How do you hold a protein surface made of charged side chains and exposed backbone, with only a little hydrophobic ground between them? Every polar group that a binder buries gives up water and needs a new partner. That is the problem at this site on a helix-turn-helix domain protein from Thiocapsa. The structures and binding changes here are all computed predictions, not observations.

Here is the target: MNRELSRSEQIGQRLTSTRIRNGWSIEELALHTNGTISKSRISNFEAGLRRPDIEIAEILATTFGDVSAAWLLKLEKSPDSSAQRPKDEPTKIAGQGSVRGFL

And here is our starting nanobody: QVQLVESGGGLVQAGGSLRLSCAASGSVSRLLNMGWYRQAPGKQREVVATSAYGGITGYADSVKGRFTISRDNDKNTVDLQMNNLKPEDTADYYCRAKVWRGPGRSDDYWGQGTQVTVSS

Here is the predicted structure of the unmutated complex.
Amino acid sequence: MNRELSRSEQIGQRLTSTRIRNGWSIEELALHTNGTISKSRISNFEAGLRRPDIEIAEILATTFGDVSAAWLLKLEKSPDSSAQRPKDEPTKIAGQGSVRGFL
Amino acid sequence: QVQLVESGGGLVQAGGSLRLSCAASGSVSRLLNMGWYRQAPGKQREVVATSAYGGITGYADSVKGRFTISRDNDKNTVDLQMNNLKPEDTADYYCRAKVWRGPGRSDDYWGQGTQVTVSS
């Protein structure tokens, strides 16, 4: 009988599978983040004992390069990078006052 | 389909400097993580320095402050500037690169290595 995994455990599984696909130990992943996310924190995230916040998920996604932070956090089913989002396109409204920024 | 070629290794006196270069060629769509690893005789291969897709760089503790990784995405190269070299830096140095192949997909490539020997 399988128990259902918590949201934090499901996030941890995605992190573990992505790290292993990259061929990295937990220590190597910490190094790839320039130490901003320690080995012990990565271990806790992978075990589902802690949940990465948005900033941590963005650092991890940037470090991996082929998955999005939203996917890592279980907000999306596809590991698609956030670079391709043609349906979700409100152009940013910058403080620069761009004439075309409202289209 | 992707080849990584290292260059710049050689013999150097302790305290000296070397610059390693790695060039990627072939079906390179987008380079993700690039990095340098080394393996000394009788030891396991270890990570030396990495450059993540988003620009984050990381270094092994043993080389921090002495080695600098840099990359040129236009030329598909990654370099390792090695300063204040020590005999314990003697090893075969290998380039590694991950190439993007789609969402959640990448290929992993290794170069053949370049020898660095640091004499006392």

In the starting model, the nanobody's CDR3 loop gathers around target D66, CDR1 meets target W24 and G65, and CDR2 lies along target H32 to N34. Every mutation is in the binder, and each step starts from the best design so far, the current lead.

When we introduce G to R at position 58 and R to D at position 105, predicted binding is greatly weakened. G58 only grazes target L31 and N34, and R105 target R21 and D66. The variant has no reliable placement, so crowding or charge repulsion is just a guess.

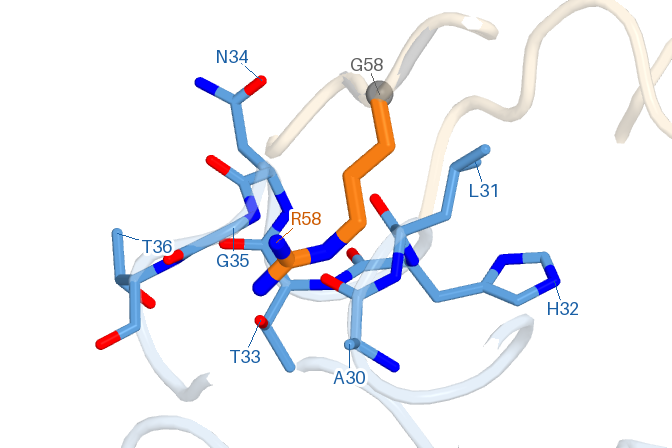
G to R at 58, overlaid on the earlier pose, with the old residue gray, the new orange, and target residues including L31 and N34 blue. Throughout, dashed lines are the polar contacts of just the one model drawn; the text goes by what most predictions agree on, which may be fewer bonds.

Set T to S at position 57 and G to K at position 104 against the current lead, and the predicted advantage stays with the lead. G104 hydrogen-bonds to target D66, backbone to backbone. That may require glycine's flexibility, though the variant's pose is uncertain.

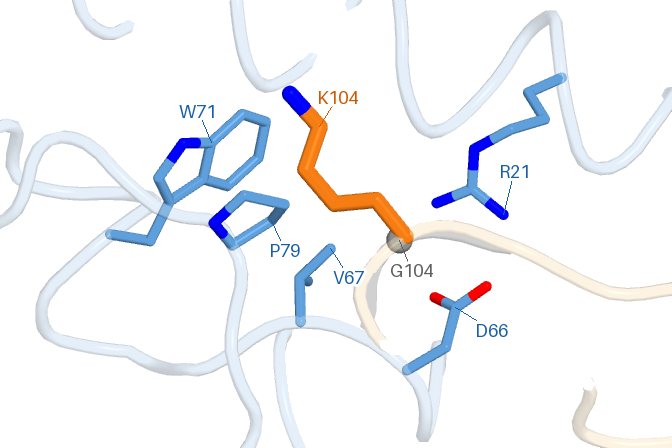
G to K at 104, overlaid on the earlier pose near target R21 and D66.

The thing to know about R to K at position 30 with I to G at position 56 is that it weakens the predicted interaction. No dependable pose emerges, but glycine removes the side chain resting against target T33 and N34, a plausible cost.

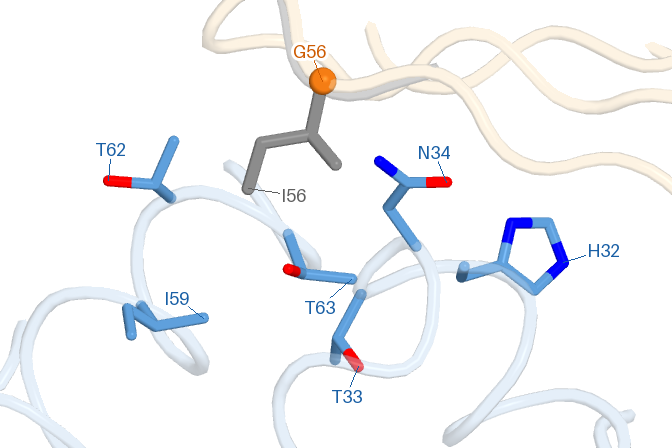
I to G at 56, overlaid on the earlier pose near target T33 and N34.

When we model G to Y at position 102 and G to L at position 104, the complex is strongly destabilized. Both glycines lie by target D66, where bulk may distort the loop. The model cannot place this variant with confidence.

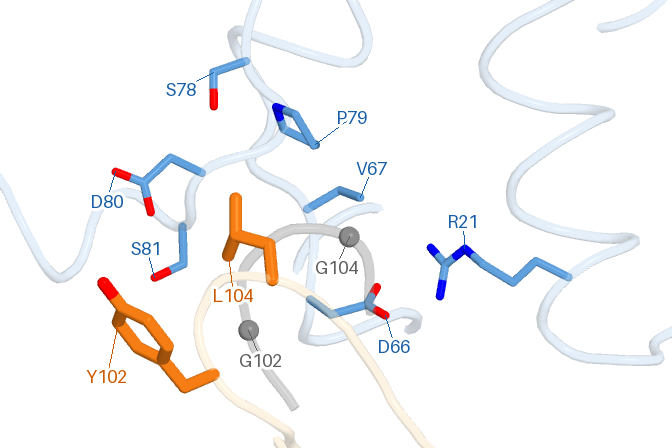
G to Y at 102 and G to L at 104, overlaid on the earlier pose near target D66 and D80.

Next we log I to Y at position 56 and P to I at position 103, and predicted affinity worsens. I56 lies against target T33 and N34, and P103 against target D80. Either fit could suffer, but the new geometry is unresolved.

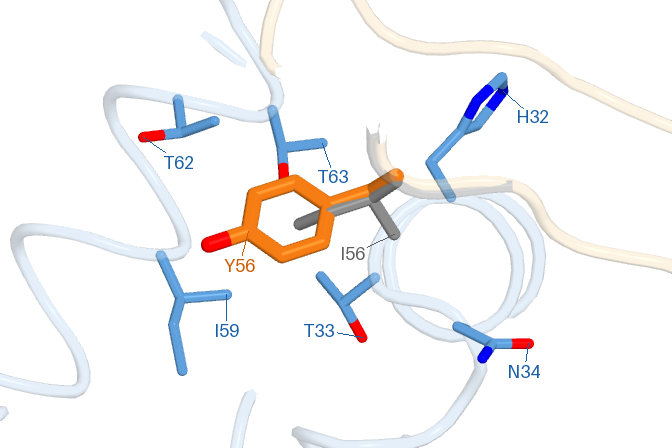
I to Y at 56, overlaid on the earlier pose near target T33 and N34.

With T to S at position 50 and T to P at position 57 in place, the target is predicted to be engaged far better. S50 keeps threonine's packing against target H32 and adds a hydrogen bond to it, while the backbone at 57 now bonds to target N34. These gains apparently outweigh losing binder N33's bond to target T63 and binder I56's contact with target T33. This becomes the current lead.

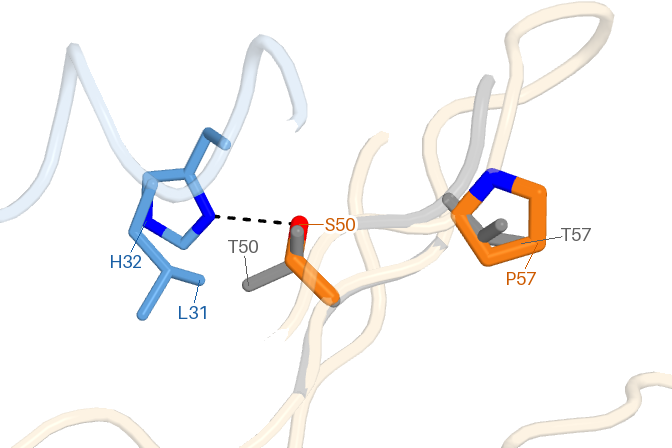
T to S at 50 and T to P at 57 with target L31 and H32, the old binder overlaid on the new pose.

When G to Y at position 54 and G to K at position 104 enter this lead, predicted binding falls sharply. G54 merely brushes target T62, but G104's backbone bonds to both target R21 and D66. Without a trustworthy new pose, losing that glycine remains a suspect.

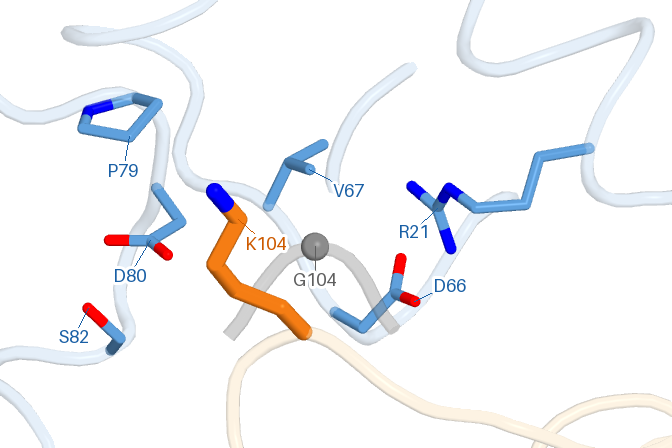
G to K at 104, near target R21 and D66.

Compare A to S at position 52 plus P to L at position 103 with the current lead, and the lead has a large predicted advantage. S52, like alanine, hardly meets the target. Leucine keeps target D80 and reaches Q84, but the binder shifts and its R96 loses a bond to target G23's backbone. Proline's rigidity may help position the loop.

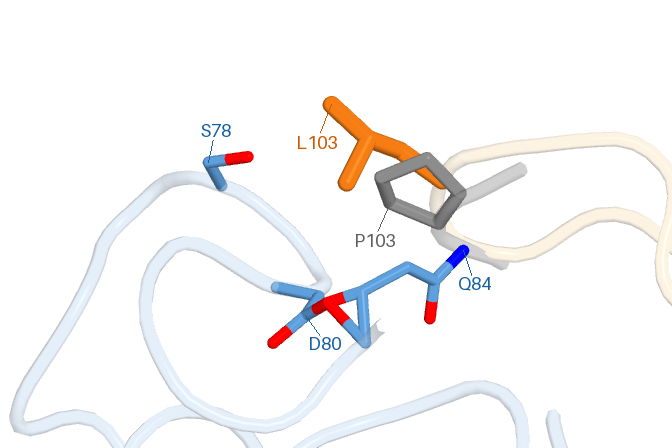
P to L at 103 near target D80 and Q84, the old binder overlaid on the new pose.

What matters about S to E at position 27, A to S at position 52 and P to S at position 57 is that together they strengthen the predicted interaction. Their own contacts hardly explain it: E27 has no stable partner, S52 still grazes target T62 and T63, and S57 loses the bond to target N34. The benefit may be indirect, as binder I56 settles against target T33 and T62. We carry all three forward.

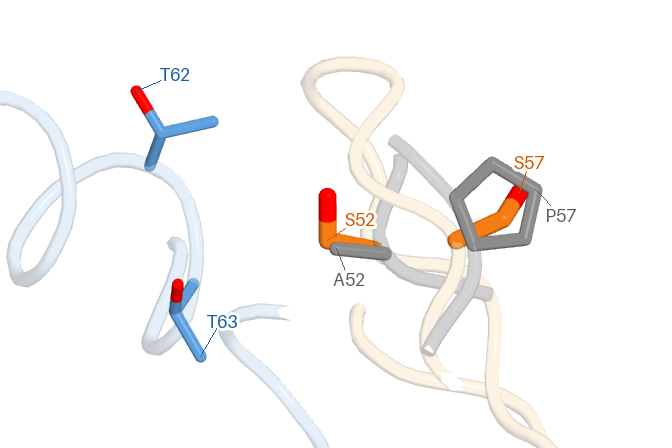
A to S at 52 and P to S at 57, with target T62 and T63.

When S to P at position 57 and G to R at position 102 are modeled, the complex is destabilized. Proline does not recover the bond to target N34, and arginine only skims target D66. The cost may lie elsewhere: binder L32 leaves target D66, and binder I56 leaves target T33 and T62.

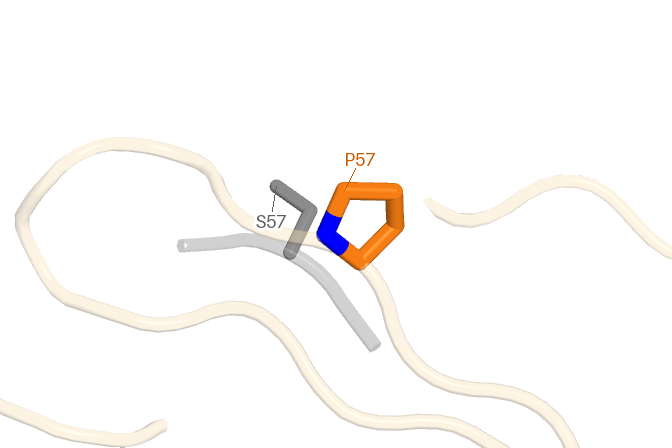
S to P at 57, with no target residue close enough to draw.

We log N to D at position 33, Y to V at position 53 and G to Y at position 104, and predicted affinity drops steeply. D33 gains a bond to target H32, while V53 loses tyrosine's contact with target P86. Y104 trades the backbone bonds for packing against target W71 and P79. The pose moves, and binder Y37 and R96 lose their bonds to target E28.

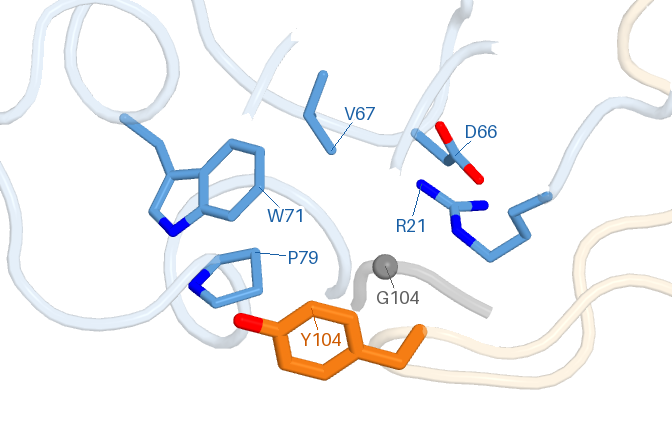
G to Y at 104, near target D66, W71 and P79.

With N to W at position 33 and G to F at position 58, modeled engagement is far worse. N33 sits against target W24, and G58 close to target L31. There may be no room for large rings, though no clear pose confirms this.

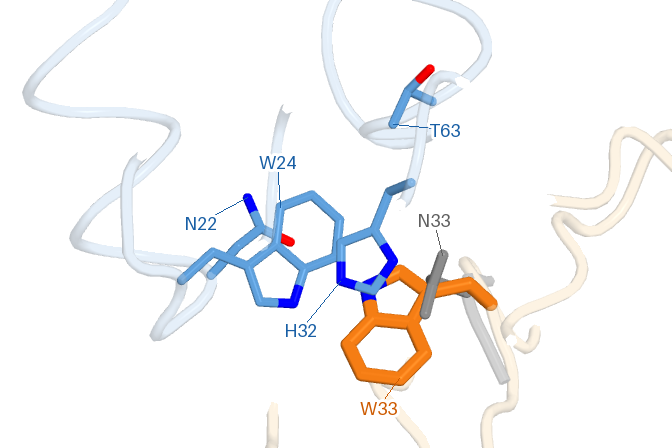
N to W at 33, overlaid on the earlier pose near target W24 and H32.

Introduce Y to N at position 53 and D to H at position 108, and predicted binding weakens. N53 loses target P86, while H108 moves against target N22. Binder K98 gains polar partners, including a salt bridge to target D66, but gives up target W24 and the N22 backbone, perhaps a poor exchange.

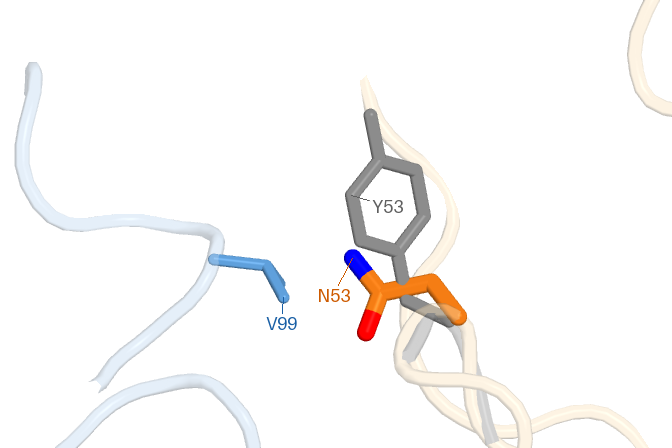
Y to N at 53 with target V99, the old binder overlaid on the new pose.

Weigh N to A at position 33 and S to Y at position 57 against the current lead, and the prediction heavily favors the lead. A33 still touches target W24, and Y57's backbone bonds to target N34. But the binder shifts, and its K98 again loses target N22's backbone.

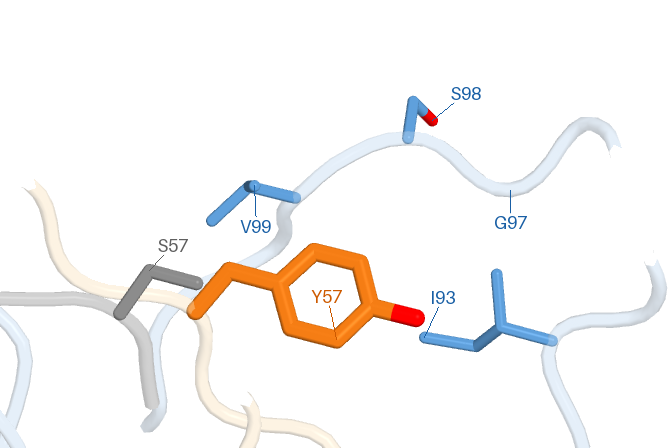
S to Y at 57, near target I93 and G97 to V99.

The thing to know about L to W at position 32 with G to D at position 58 is that it greatly weakens the predicted interaction. L32 fits against target G65 and D66, where tryptophan may be too large. Yet G58 changes too, and the pose is undetermined.

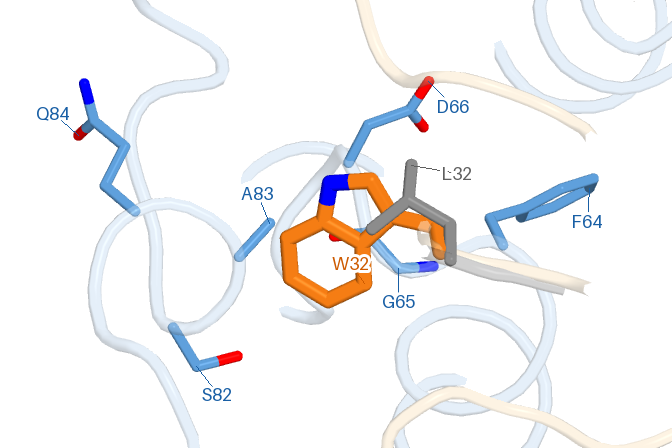
L to W at 32, overlaid on the earlier pose near target G65 and D66.

When we model R to W at position 30, S to T at position 50 and K to S at position 98, the complex is severely destabilized. This step replaces residues that hydrogen-bond to target Q84, H32 and N22, respectively. With no convincing pose, we cannot divide the blame.

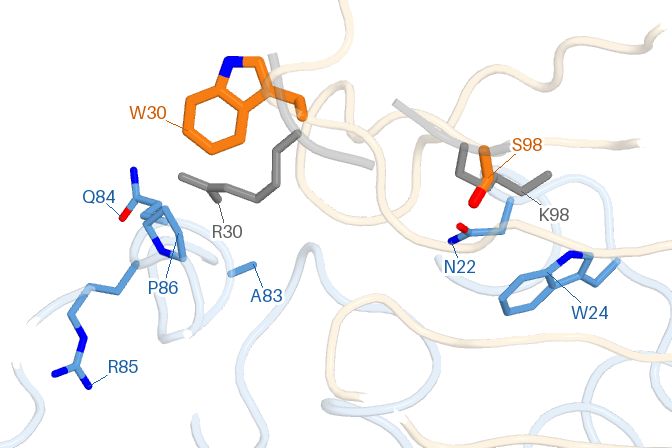
R to W at 30 and K to S at 98, overlaid on the earlier pose near target N22, W24 and Q84.

We log Y to D at position 53 and S to P at position 57, and predicted affinity improves. D53 gives up target P86, though its charge may suit nearby target R85 and K87. P57 restores the backbone bond to target N34, and binder I56 moves there from target T33 and T62. Binder S52 now bonds to target T63's backbone. We keep both mutations.

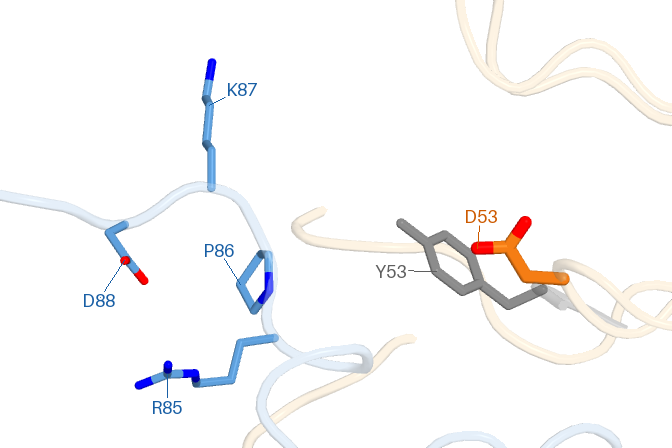
Y to D at 53, near target R85, P86 and K87.

That gives our best design, predicted to bind far better than the start: QVQLVESGGGLVQAGGSLRLSCAASGEVSRLLNMGWYRQAPGKQREVVASSSDGGIPGYADSVKGRFTISRDNDKNTVDLQMNNLKPEDTADYYCRAKVWRGPGRSDDYWGQGTQVTVSS

It carries E27, S50, S52, D53 and P57, none of them tested alone.

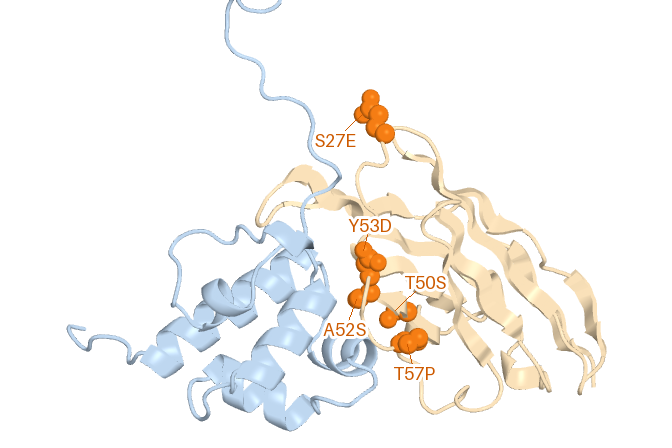
The final complex, with the target pale blue, the binder pale orange and changed side chains as orange spheres.

So what does this target want? The predictions favor a binder that surrounds target D66 with hydrophobic L32 and W100, the hydroxyl of S106 and the backbone of G104, with P103 alongside. They favor Y37 and positively charged R96 for target E28, and N33 and the long K98 side chain against target W24, with K98 also bonding to target N22's backbone.

In CDR2, they favor small hydroxyl residues at 50 and 52 for target H32 and T63, and isoleucine at 56. Proline at 57 and serine at 52 appear in both gains and losses, so their company seems to matter. The predictions argue against replacing binder G58, G104 or N33, since every step that does so loses, although always alongside other mutations. Above all, they discourage adding bulk at the expense of existing hydrogen bonds.